Refining an antibody Fv against a Roadblock/LAMTOR2 domain

The target is a Roadblock/LAMTOR2 domain-containing protein from Thermotogota, possibly a single domain of it: MLESEIQKFVMELESLSPELGIELRLINEKGESLGTELPCRVPSLSIALAVSTGTRSTTSSEGILVSVIPVNVRGNKFLLAVFGEVTQDTGYRLLSKLPELIMRSGNHGQL

The starting antibody Fv: VH: QVQLVQSGAEVKKPGASVKVSCKAFGYTFTKYLIHWVRQAPGQGLEWVGWIKPKDGRTNYAQKFQGRVTMTRDTSISTAYMELSRLRSDDTAVYYCARGGGWGEGASIWGQGTMVTVSS VL: DIQMTQSPSSVSASVGDRVTIACRASESVAFLLNWYQQRPGKAPQLLIYAADFLGSGVPSRFSGSGSGTDFTLTINSLQPEDFATYYCQQMLSRPKTFGGGTKLEIK

Backbone model:
């Protein structure tokens, strides 16, 4: 039951990827995807920083911006992984709005 | 520069089909969605659907489901929209547009293809 | 389908004026709302995305605001090249519905 609710959230989250022109994944603290395969590796330092600080950790490599955002889904701690082309304005600005969009899917208040 | 170049105007009879092409230049074709939007003469914009060039997935407005087919050929960076069983109210300019990354929407537009359906 | 209602359908204004155009969605689209400008005989051009982000190369006199169901495009200090039709579009769900358009006429 709880796992099915998390998988429903994962499916809804990943359905936004085409519309936003980015890749969205829910991952655990080991960096493992709860849904489809990651498009590239999430740096372990980014995961560690996000977990320890409780705040977003963002880095870029080879033209890909990777952001890791701590989230709470149905009382369980996960990380939102965001992948997209590096852009100075667009990427960082959209990252600031993602919690609002994600909250509309019934997840409460942990971003 | 980044651009989308569409095929030329078409004149069709009711019941026929039309296939409009959209060739991408100056960017990696498989990284962005291609949207199709039409505009009847003197009217507003109407979303037809999108295709994801990387894997060929499509998403159509329900109004066009069963009559529209969107495809692509990644080897020539070209997207296609085919509309079948044409009627006079399908007369419109058909645009392809590239969806931008990070939610930017349709940042690059083709020049449009006029499709005229008349007896 | 999410209905997008624009108002006014047309507006007449002078160079230098501030113009405000409204867009209302029949249900929440969060921030997934874009604005396009279409000059006569031309393809649309992106102005605003994600409700309030300025598109690349778009002059700063354009701004967007709103979230949920109510959105506004504002043009500060109207210029002659701003004579066009403006469309909002929601990007949350299929079909990605456009508003009916607002025609901005100079003078």
């Amino acid at each position: 039951m709880l796992e099915s609710e998390i998988q429903k959230f994962v499916m809804e989250l990943e359905s936004l990827s085409p519309e936003l022109g980015i890749e969205l994944r829910l991952i655990n603290e080991k960096g493992e995807s709860l849904g489809t395969e990651l498009p590239c590796r999430v740096p372990s330092l980014s995961i560690a920083l996000a977990v320890s600080t409780g705040t977003r950790s963002t880095t870029s490599s080879e033209g890909i911006l990777v952001s890791v955002i701590p989230v709470n889904v149905r009382g369980n701690k996960f990380l939102l992984a965001v992948f997209g082309e590096v852009t100075q304005d667009t990427g960082y600005r959209l990252l600031s709005k993602l919690p609002e969009l994600i909250m509309r899917s019934g997840n409460h208040g942990q971003l | 520069q980044v651009q989308l170049v569409q095929s030329g105007a078409e004149v069709k009879k009711p019941g026929a089909s039309v296939k409009v092409s959209c060739k991408a230049f100056g960017y990696t074709f498989t990284k962005y969605l291609i949207h199709w939007v039409r505009q009847a003469p003197g009217q507003g914009l109407e979303w037809v659907g999108w295709i994801k060039p990387k894997d060929g997935r499509t998403n159509y407005a329900q109004k066009f489901q069963g009559r529209v087919t969107m495809t692509r050929d990644t080897s020539i960076s070209t997207a296609y929209m085919e509309l079948s069983r044409l009627r006079s109210d399908d007369t419109a300019v058909y645009y392809c547009a590239r969806g931008g990354g990070w939610g930017e929407g349709a940042s690059i537009w083709g020049q449009g293809t006029m499709v005229t359906v008349s007896s | 389908d999410i209905q997008m209602t624009q108002s006014p359908s047309s507006v007449s204004a002078s160079v230098g004026d501030r113009v405000t155009i409204a867009c209302r969605a029949s249900e929440s689209v969060a921030f997934l709302l874009n604005w396009y400008q279409q000059r006569p005989g031309k393809a649309p051009q992106l102005l605003i995305y994600a409700a309030d982000f300025l598109g690349s190369g778009v002059p700063s006199r354009f701004s967007g605001s709103g979230s949920g169901t109510d959105f506004t495009l504002t043009i500060n200090s109207l210029q002659p090249e701003d004579f066009a039709t403006y469309y909002c579009q929601q990007m949350l769900s299929r079909p990605k519905t456009f508003g009916g358009g607002t025609k901005l006429e100079i003078k």

The site combines a largely hydrophobic patch around target Ile22, Leu65, Val82 and Leu95 with acidic Glu19 and Glu85 and a helix bearing Arg93 and Lys97. Antibody residues are labelled heavy-chain or light-chain and numbered sequentially along each chain. All structures are computed, and every verdict on binding comes from a prediction of the interface, not a measurement. Each round modifies the reference, the best design so far.

What does light-chain Phe53Trp do, where phenylalanine rests against target Arg93 and Lys97? The predicted effect is negative. Tryptophan keeps both partners and adds target Leu94, but heavy-chain Trp50 loses its packing on target Pro18, and heavy-chain Trp102 its backbone hydrogen bond to target Leu20. The larger ring may unsettle the overall fit.

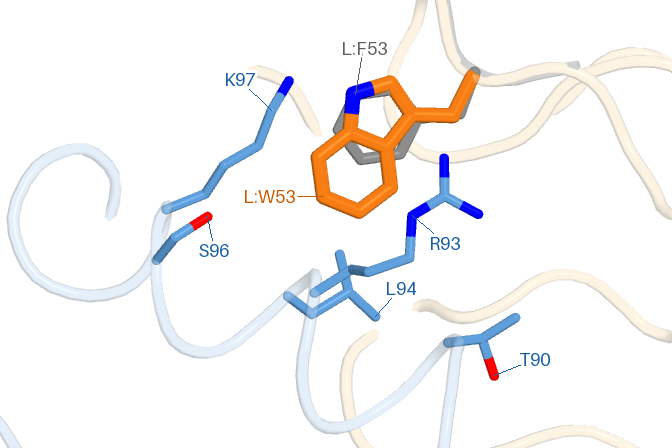
Light-chain Phe53Trp, old side chain gray and new orange, with target Arg93, Leu94 and Lys97 in blue. These views use one predicted model apiece and draw its polar contacts as dashes; the text follows the consensus of the predictions, so the two can differ.

How does heavy-chain Trp102Thr fare? The tryptophan lies in the hydrophobic patch and hydrogen-bonds to the target backbone at Leu20 and Glu85. The result is a large predicted loss, with no reliable model of the complex. Small, polar threonine probably cannot fill the space.

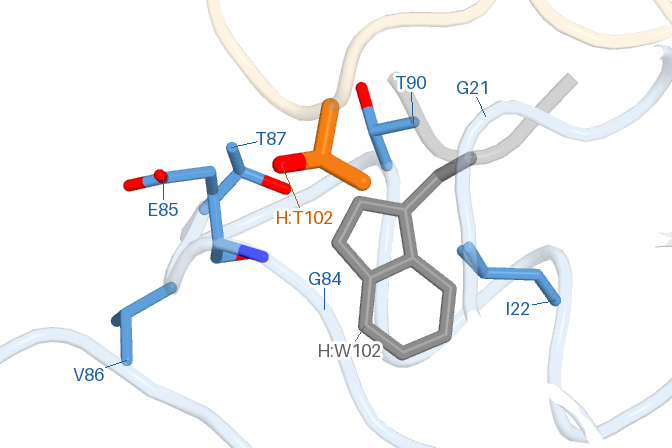
Heavy-chain Trp102Thr, overlaid on the earlier pose, with target Ile22, Gly84 and Glu85.

What about light-chain Phe53Trp + Leu54Asn + Lys96Glu? The phenylalanine lies against target Arg93 and Lys97, the leucine grazes Arg93, and the lysine forms a salt bridge with target Glu19. The set is predicted to be very harmful, and its placement is uncertain. Glutamate may repel Glu19, though its effect is not isolated.

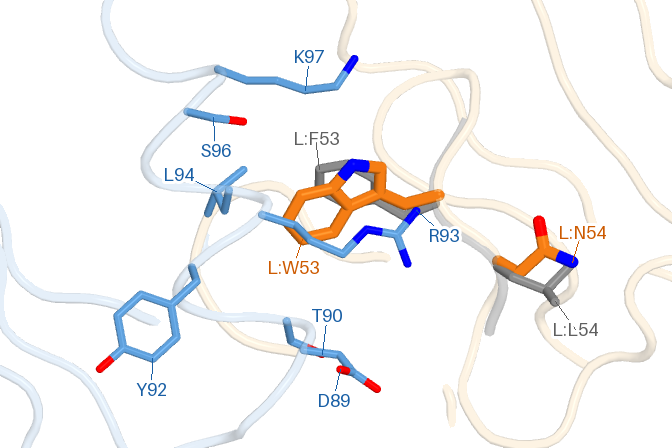
Light-chain Phe53Trp + Leu54Asn, overlaid on the earlier pose, with target Arg93 and Lys97.

What follows from heavy-chain Trp102Phe + light-chain Ala30Val + light-chain Phe53Ile? The originals respectively occupy the hydrophobic patch, brush target Leu101 and Arg104, and cover target Arg93 and Lys97. This round is expected to reduce affinity sharply. No dependable pose emerges; shrinking two aromatic side chains may remove too much packing.

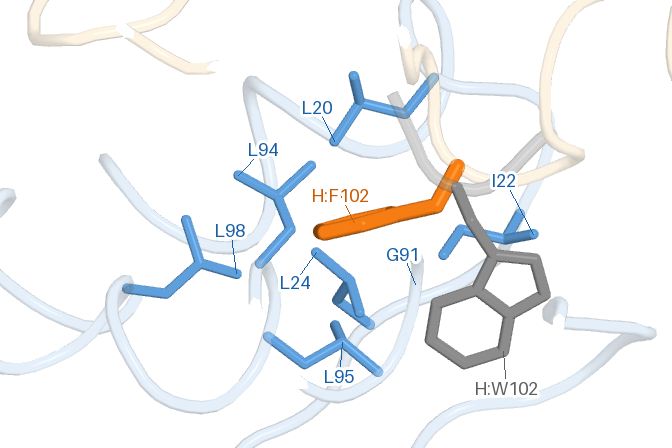
Heavy-chain Trp102Phe with target Leu20, Ile22 and Leu95.

And heavy-chain Trp102Phe + light-chain Leu54Gln + light-chain Leu92Tyr? Besides the tryptophan in the patch, this replaces leucines that respectively skim target Arg93 and lean on Arg104. It is computed to be strongly unfavorable, leaving the complex unresolved. Phenylalanine lacks tryptophan's reach and ring NH, a plausible cause, though the other replacements may contribute.

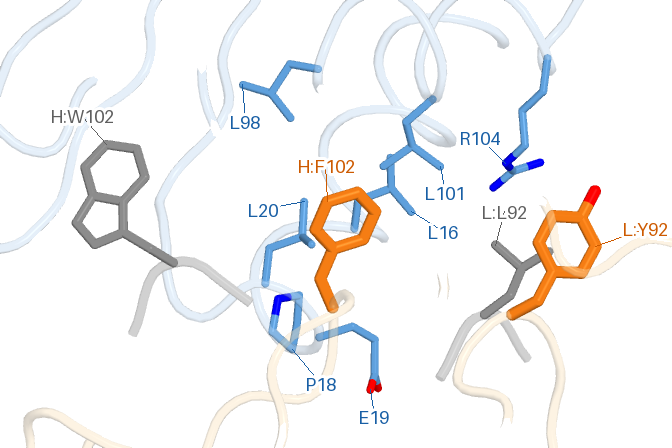
Heavy-chain Trp102Phe + light-chain Leu92Tyr, overlaid on the earlier pose, with target Leu20, Leu101 and Arg104.

What happens with heavy-chain Leu33Phe, where leucine only grazes target Pro18? The predicted effect is positive, and this becomes the reference. The ring settles on target Gly21, while heavy-chain Trp102 gains packing on target Leu20 and light-chain Ala30 on target Leu101. These perhaps outweigh the loss of that tryptophan's backbone bond to Leu20 and of packing on target Pro18 and Glu85.

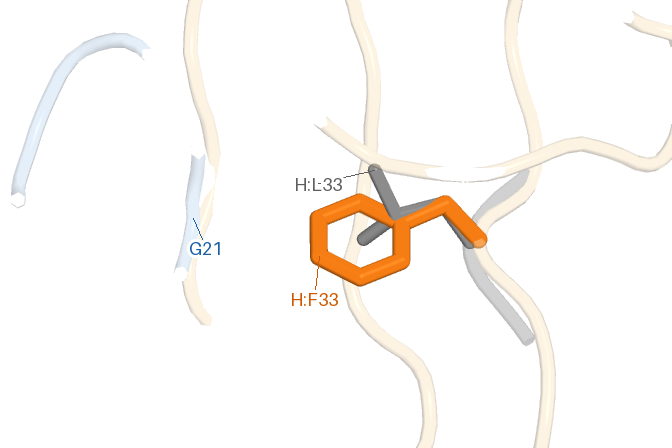
Heavy-chain Leu33Phe beside target Gly21.

What does heavy-chain Gly101Asn bring, where glycine lightly touches target Glu19 and Leu20? A large predicted loss. Asparagine contacts target Glu85 and Val86 and bonds to the Glu85 backbone, while heavy-chain Glu104 bonds to the backbone of target Gly91. These added contacts do not explain the loss.

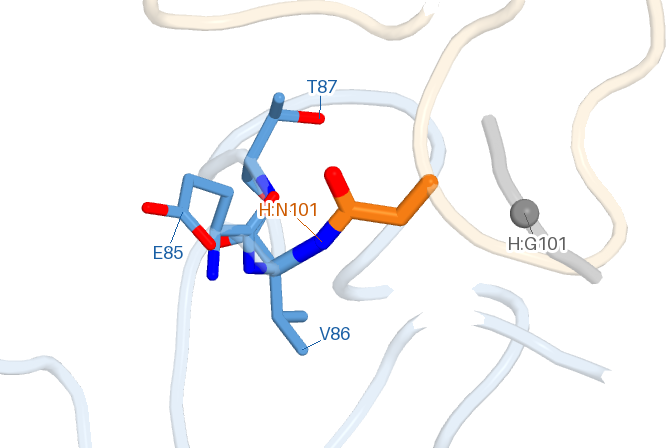
Heavy-chain Gly101Asn with target Glu85, Val86 and Thr87.

How does heavy-chain Lys31Ser + Phe33Leu + Gly103Ile compare? The lysine now brushes target Glu85 and Thr87, the phenylalanine covers target Gly21, and the glycine skims target Leu94. The predicted effect is strongly negative, with no trustworthy pose. Isoleucine may crowd the loop beside heavy-chain Trp102, but the round also undoes the earlier gain.

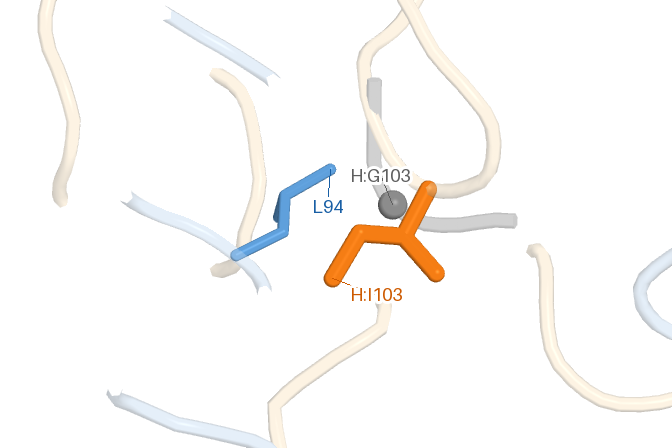
Heavy-chain Gly103Ile, overlaid on the earlier pose, with target Leu94.

What comes of light-chain Met91Leu + Leu92Ile + Lys96Leu? The methionine grazes target Leu20, the leucine loosely meets target Leu16, Leu101 and their surroundings, and the lysine bonds to the backbone of target Glu19. The set is predicted to be harmless but no real gain, so the reference stays. The antibody shifts: light-chain Leu96 packs against Glu19, while the other new residues touch only lightly. The salt bridge to target Glu85 passes from heavy-chain Lys54 to Lys31, and heavy-chain Phe33 moves from target Gly21 to Pro18. These exchanges apparently cancel.

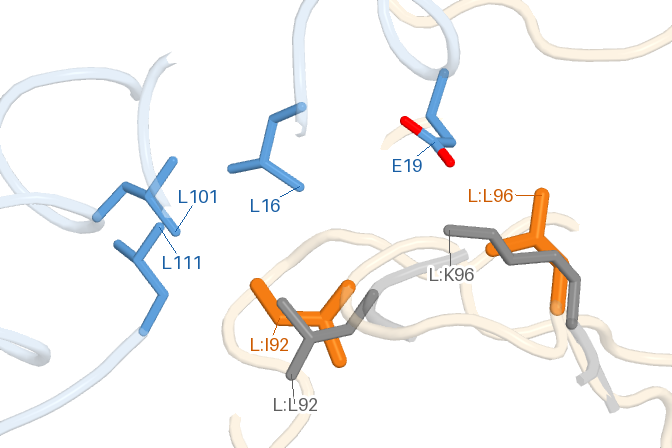
Light-chain Leu92Ile + Lys96Leu with target Leu16, Glu19, Leu101 and Leu111.

What about heavy-chain Gly101Asn + light-chain Met91Leu + light-chain Lys96Leu? The glycine and methionine both brush target Leu20, and the lysine holds the backbone of target Glu19. The combination is expected to enhance affinity and becomes the reference. The pose shifts with the same exchanges as in the previous round, light-chain Leu96 again resting on Glu19. Asparagine now only skims target Leu20, Gly21, Glu85 and Thr87. Since it was computed to be very unfavorable alone, the light-chain pair may allow a pose that accommodates it.

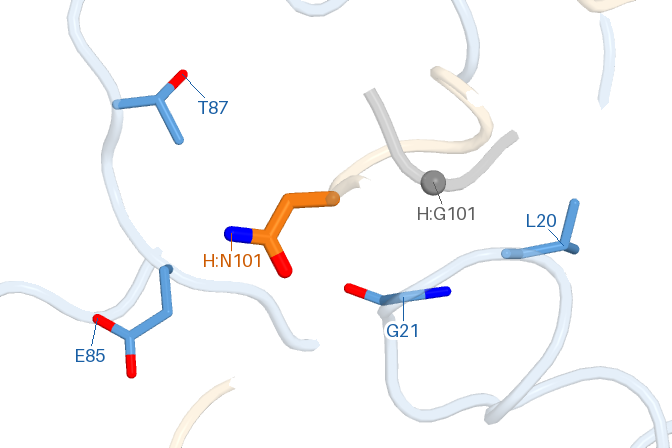
Heavy-chain Gly101Asn with target Leu20, Gly21, Glu85 and Thr87.

How does heavy-chain Trp102Pro + light-chain Leu91His + light-chain Arg94Gln turn out? The tryptophan still fills the patch, the leucine grazes target Leu16 and Glu19, and the arginine pairs with Glu19 and bonds to the backbone of target Ser15. The predicted loss is large, and no credible complex forms. Proline lacks both the aromatic ring and a backbone NH, and glutamine lacks the charge; either could matter.

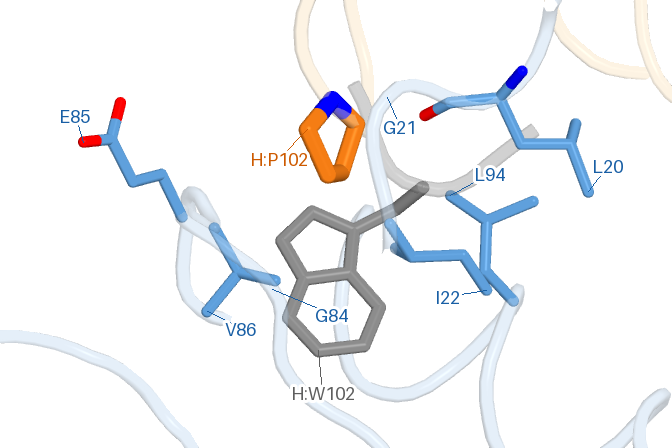
Heavy-chain Trp102Pro with target Leu20, Ile22 and Glu85.

What is the effect of heavy-chain Trp50Phe + light-chain Leu32Val + light-chain Leu92Arg? The tryptophan rests on target Pro18 and bonds to Glu19; the first leucine presses on target Leu16 and Leu20, and the second brushes Leu16 and Leu111. The round is computed to be highly unfavorable. Arginine bonds to target Ser15 and lies along Leu16, but the two smaller residues keep only faint contact, which probably costs more than arginine adds.

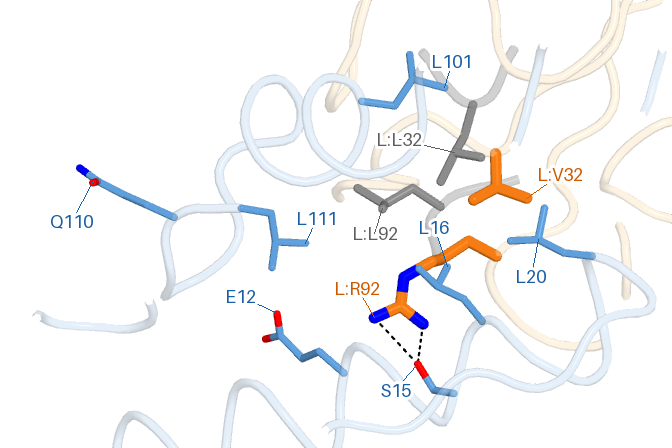
Light-chain Leu92Arg + Leu32Val with target Ser15, Leu16 and Leu20.

And heavy-chain Gly100Ile, where glycine just reaches target Leu20 and Gly21? It is predicted to be very harmful, and the antibody cannot be placed reliably. The loop may need glycine's small size or backbone freedom here.

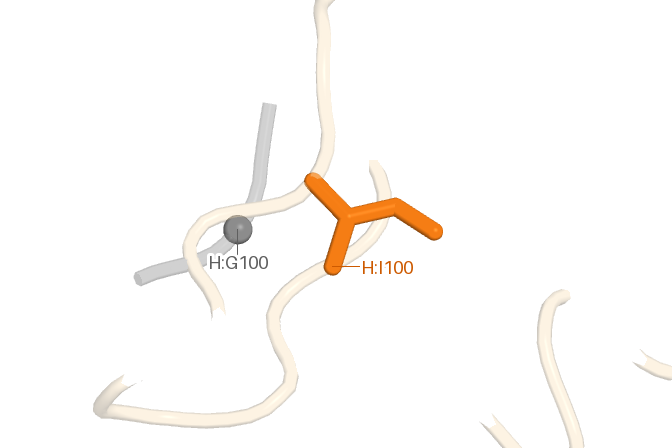
Heavy-chain Gly100Ile, with no target residue near enough to draw.

What results from heavy-chain Phe33Leu + light-chain Gly55Ala + light-chain Leu92Ile? The phenylalanine sits on target Pro18, the glycine has no consistent target partner, and the leucine grazes target Leu16 and Leu111. The set is predicted to be helpful and becomes the reference. The restored leucine keeps Pro18, alanine makes no steady contact, and isoleucine packs against Leu16. That closer hydrophobic fit may help, though no replacement is isolated.

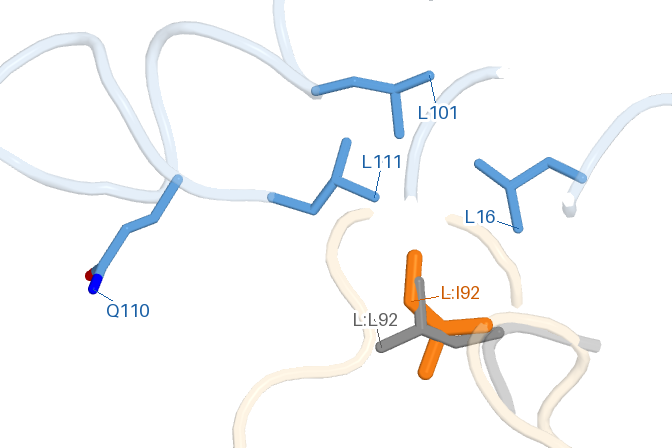
Light-chain Leu92Ile with target Leu16, Leu101 and Leu111.

How does heavy-chain Gly100Asn + light-chain Leu32Phe + light-chain Leu91Tyr fare? The glycine skims target Glu19 through Gly21, the first leucine rests on target Leu16, and the second brushes Leu16 and Glu19. The set is expected to reduce affinity greatly, and yields no convincing pose. All three residues grow, so crowding is plausible.

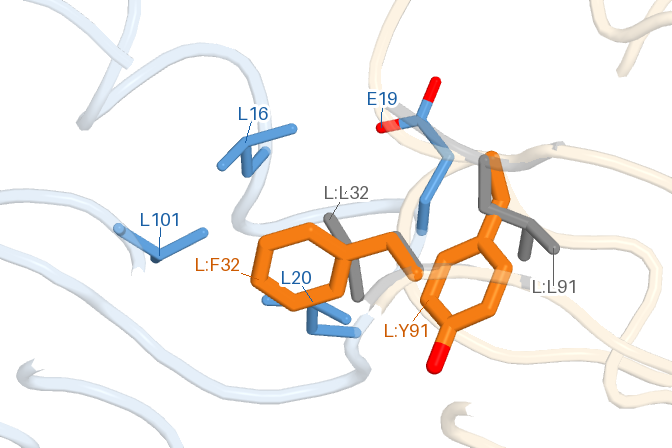
Light-chain Leu32Phe + Leu91Tyr, overlaid on the earlier pose, with target Leu16, Glu19 and Leu20.

The best design carries heavy-chain Gly101Asn and light-chain Gly55Ala + Met91Leu + Leu92Ile + Lys96Leu. It shows a large predicted gain over the start, with a confidently modelled interface.

Its sequence: VH: QVQLVQSGAEVKKPGASVKVSCKAFGYTFTKYLIHWVRQAPGQGLEWVGWIKPKDGRTNYAQKFQGRVTMTRDTSISTAYMELSRLRSDDTAVYYCARGGNWGEGASIWGQGTMVTVSS VL: DIQMTQSPSSVSASVGDRVTIACRASESVAFLLNWYQQRPGKAPQLLIYAADFLASGVPSRFSGSGSGTDFTLTINSLQPEDFATYYCQQLISRPLTFGGGTKLEIK

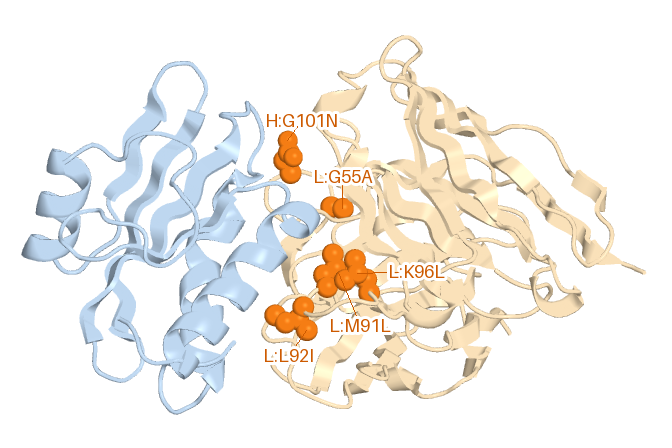
The final complex, target pale blue and antibody pale orange, with side chains that differ from the start as orange spheres.

What does this target want from a binder? Above all, the predictions favor tryptophan at heavy-chain 102, filling the hydrophobic patch and bonding to the target backbone at Leu20 and Glu85. Around it they favor heavy-chain Lys31 opposite target Glu85, heavy-chain Leu33 and Trp50 on target Pro18, and light-chain Arg94 pairing with target Glu19. Aliphatic light-chain Leu32 and Ile92 suit target Leu16, while light-chain Leu91 and Leu96 are favored together with heavy-chain Asn101. Aromatic light-chain Phe31 and Phe53 cover the helix, where light-chain Asp52 pairs with target Lys97, though of these three only Phe53 is varied.

The predictions argue against shrinking heavy-chain Trp102, enlarging heavy-chain Gly100, or placing tryptophan at light-chain 53. Bulk at heavy-chain 103, rings at light-chain 91 and an acid at light-chain 96 also look unfavorable, but that evidence comes only from combined replacements.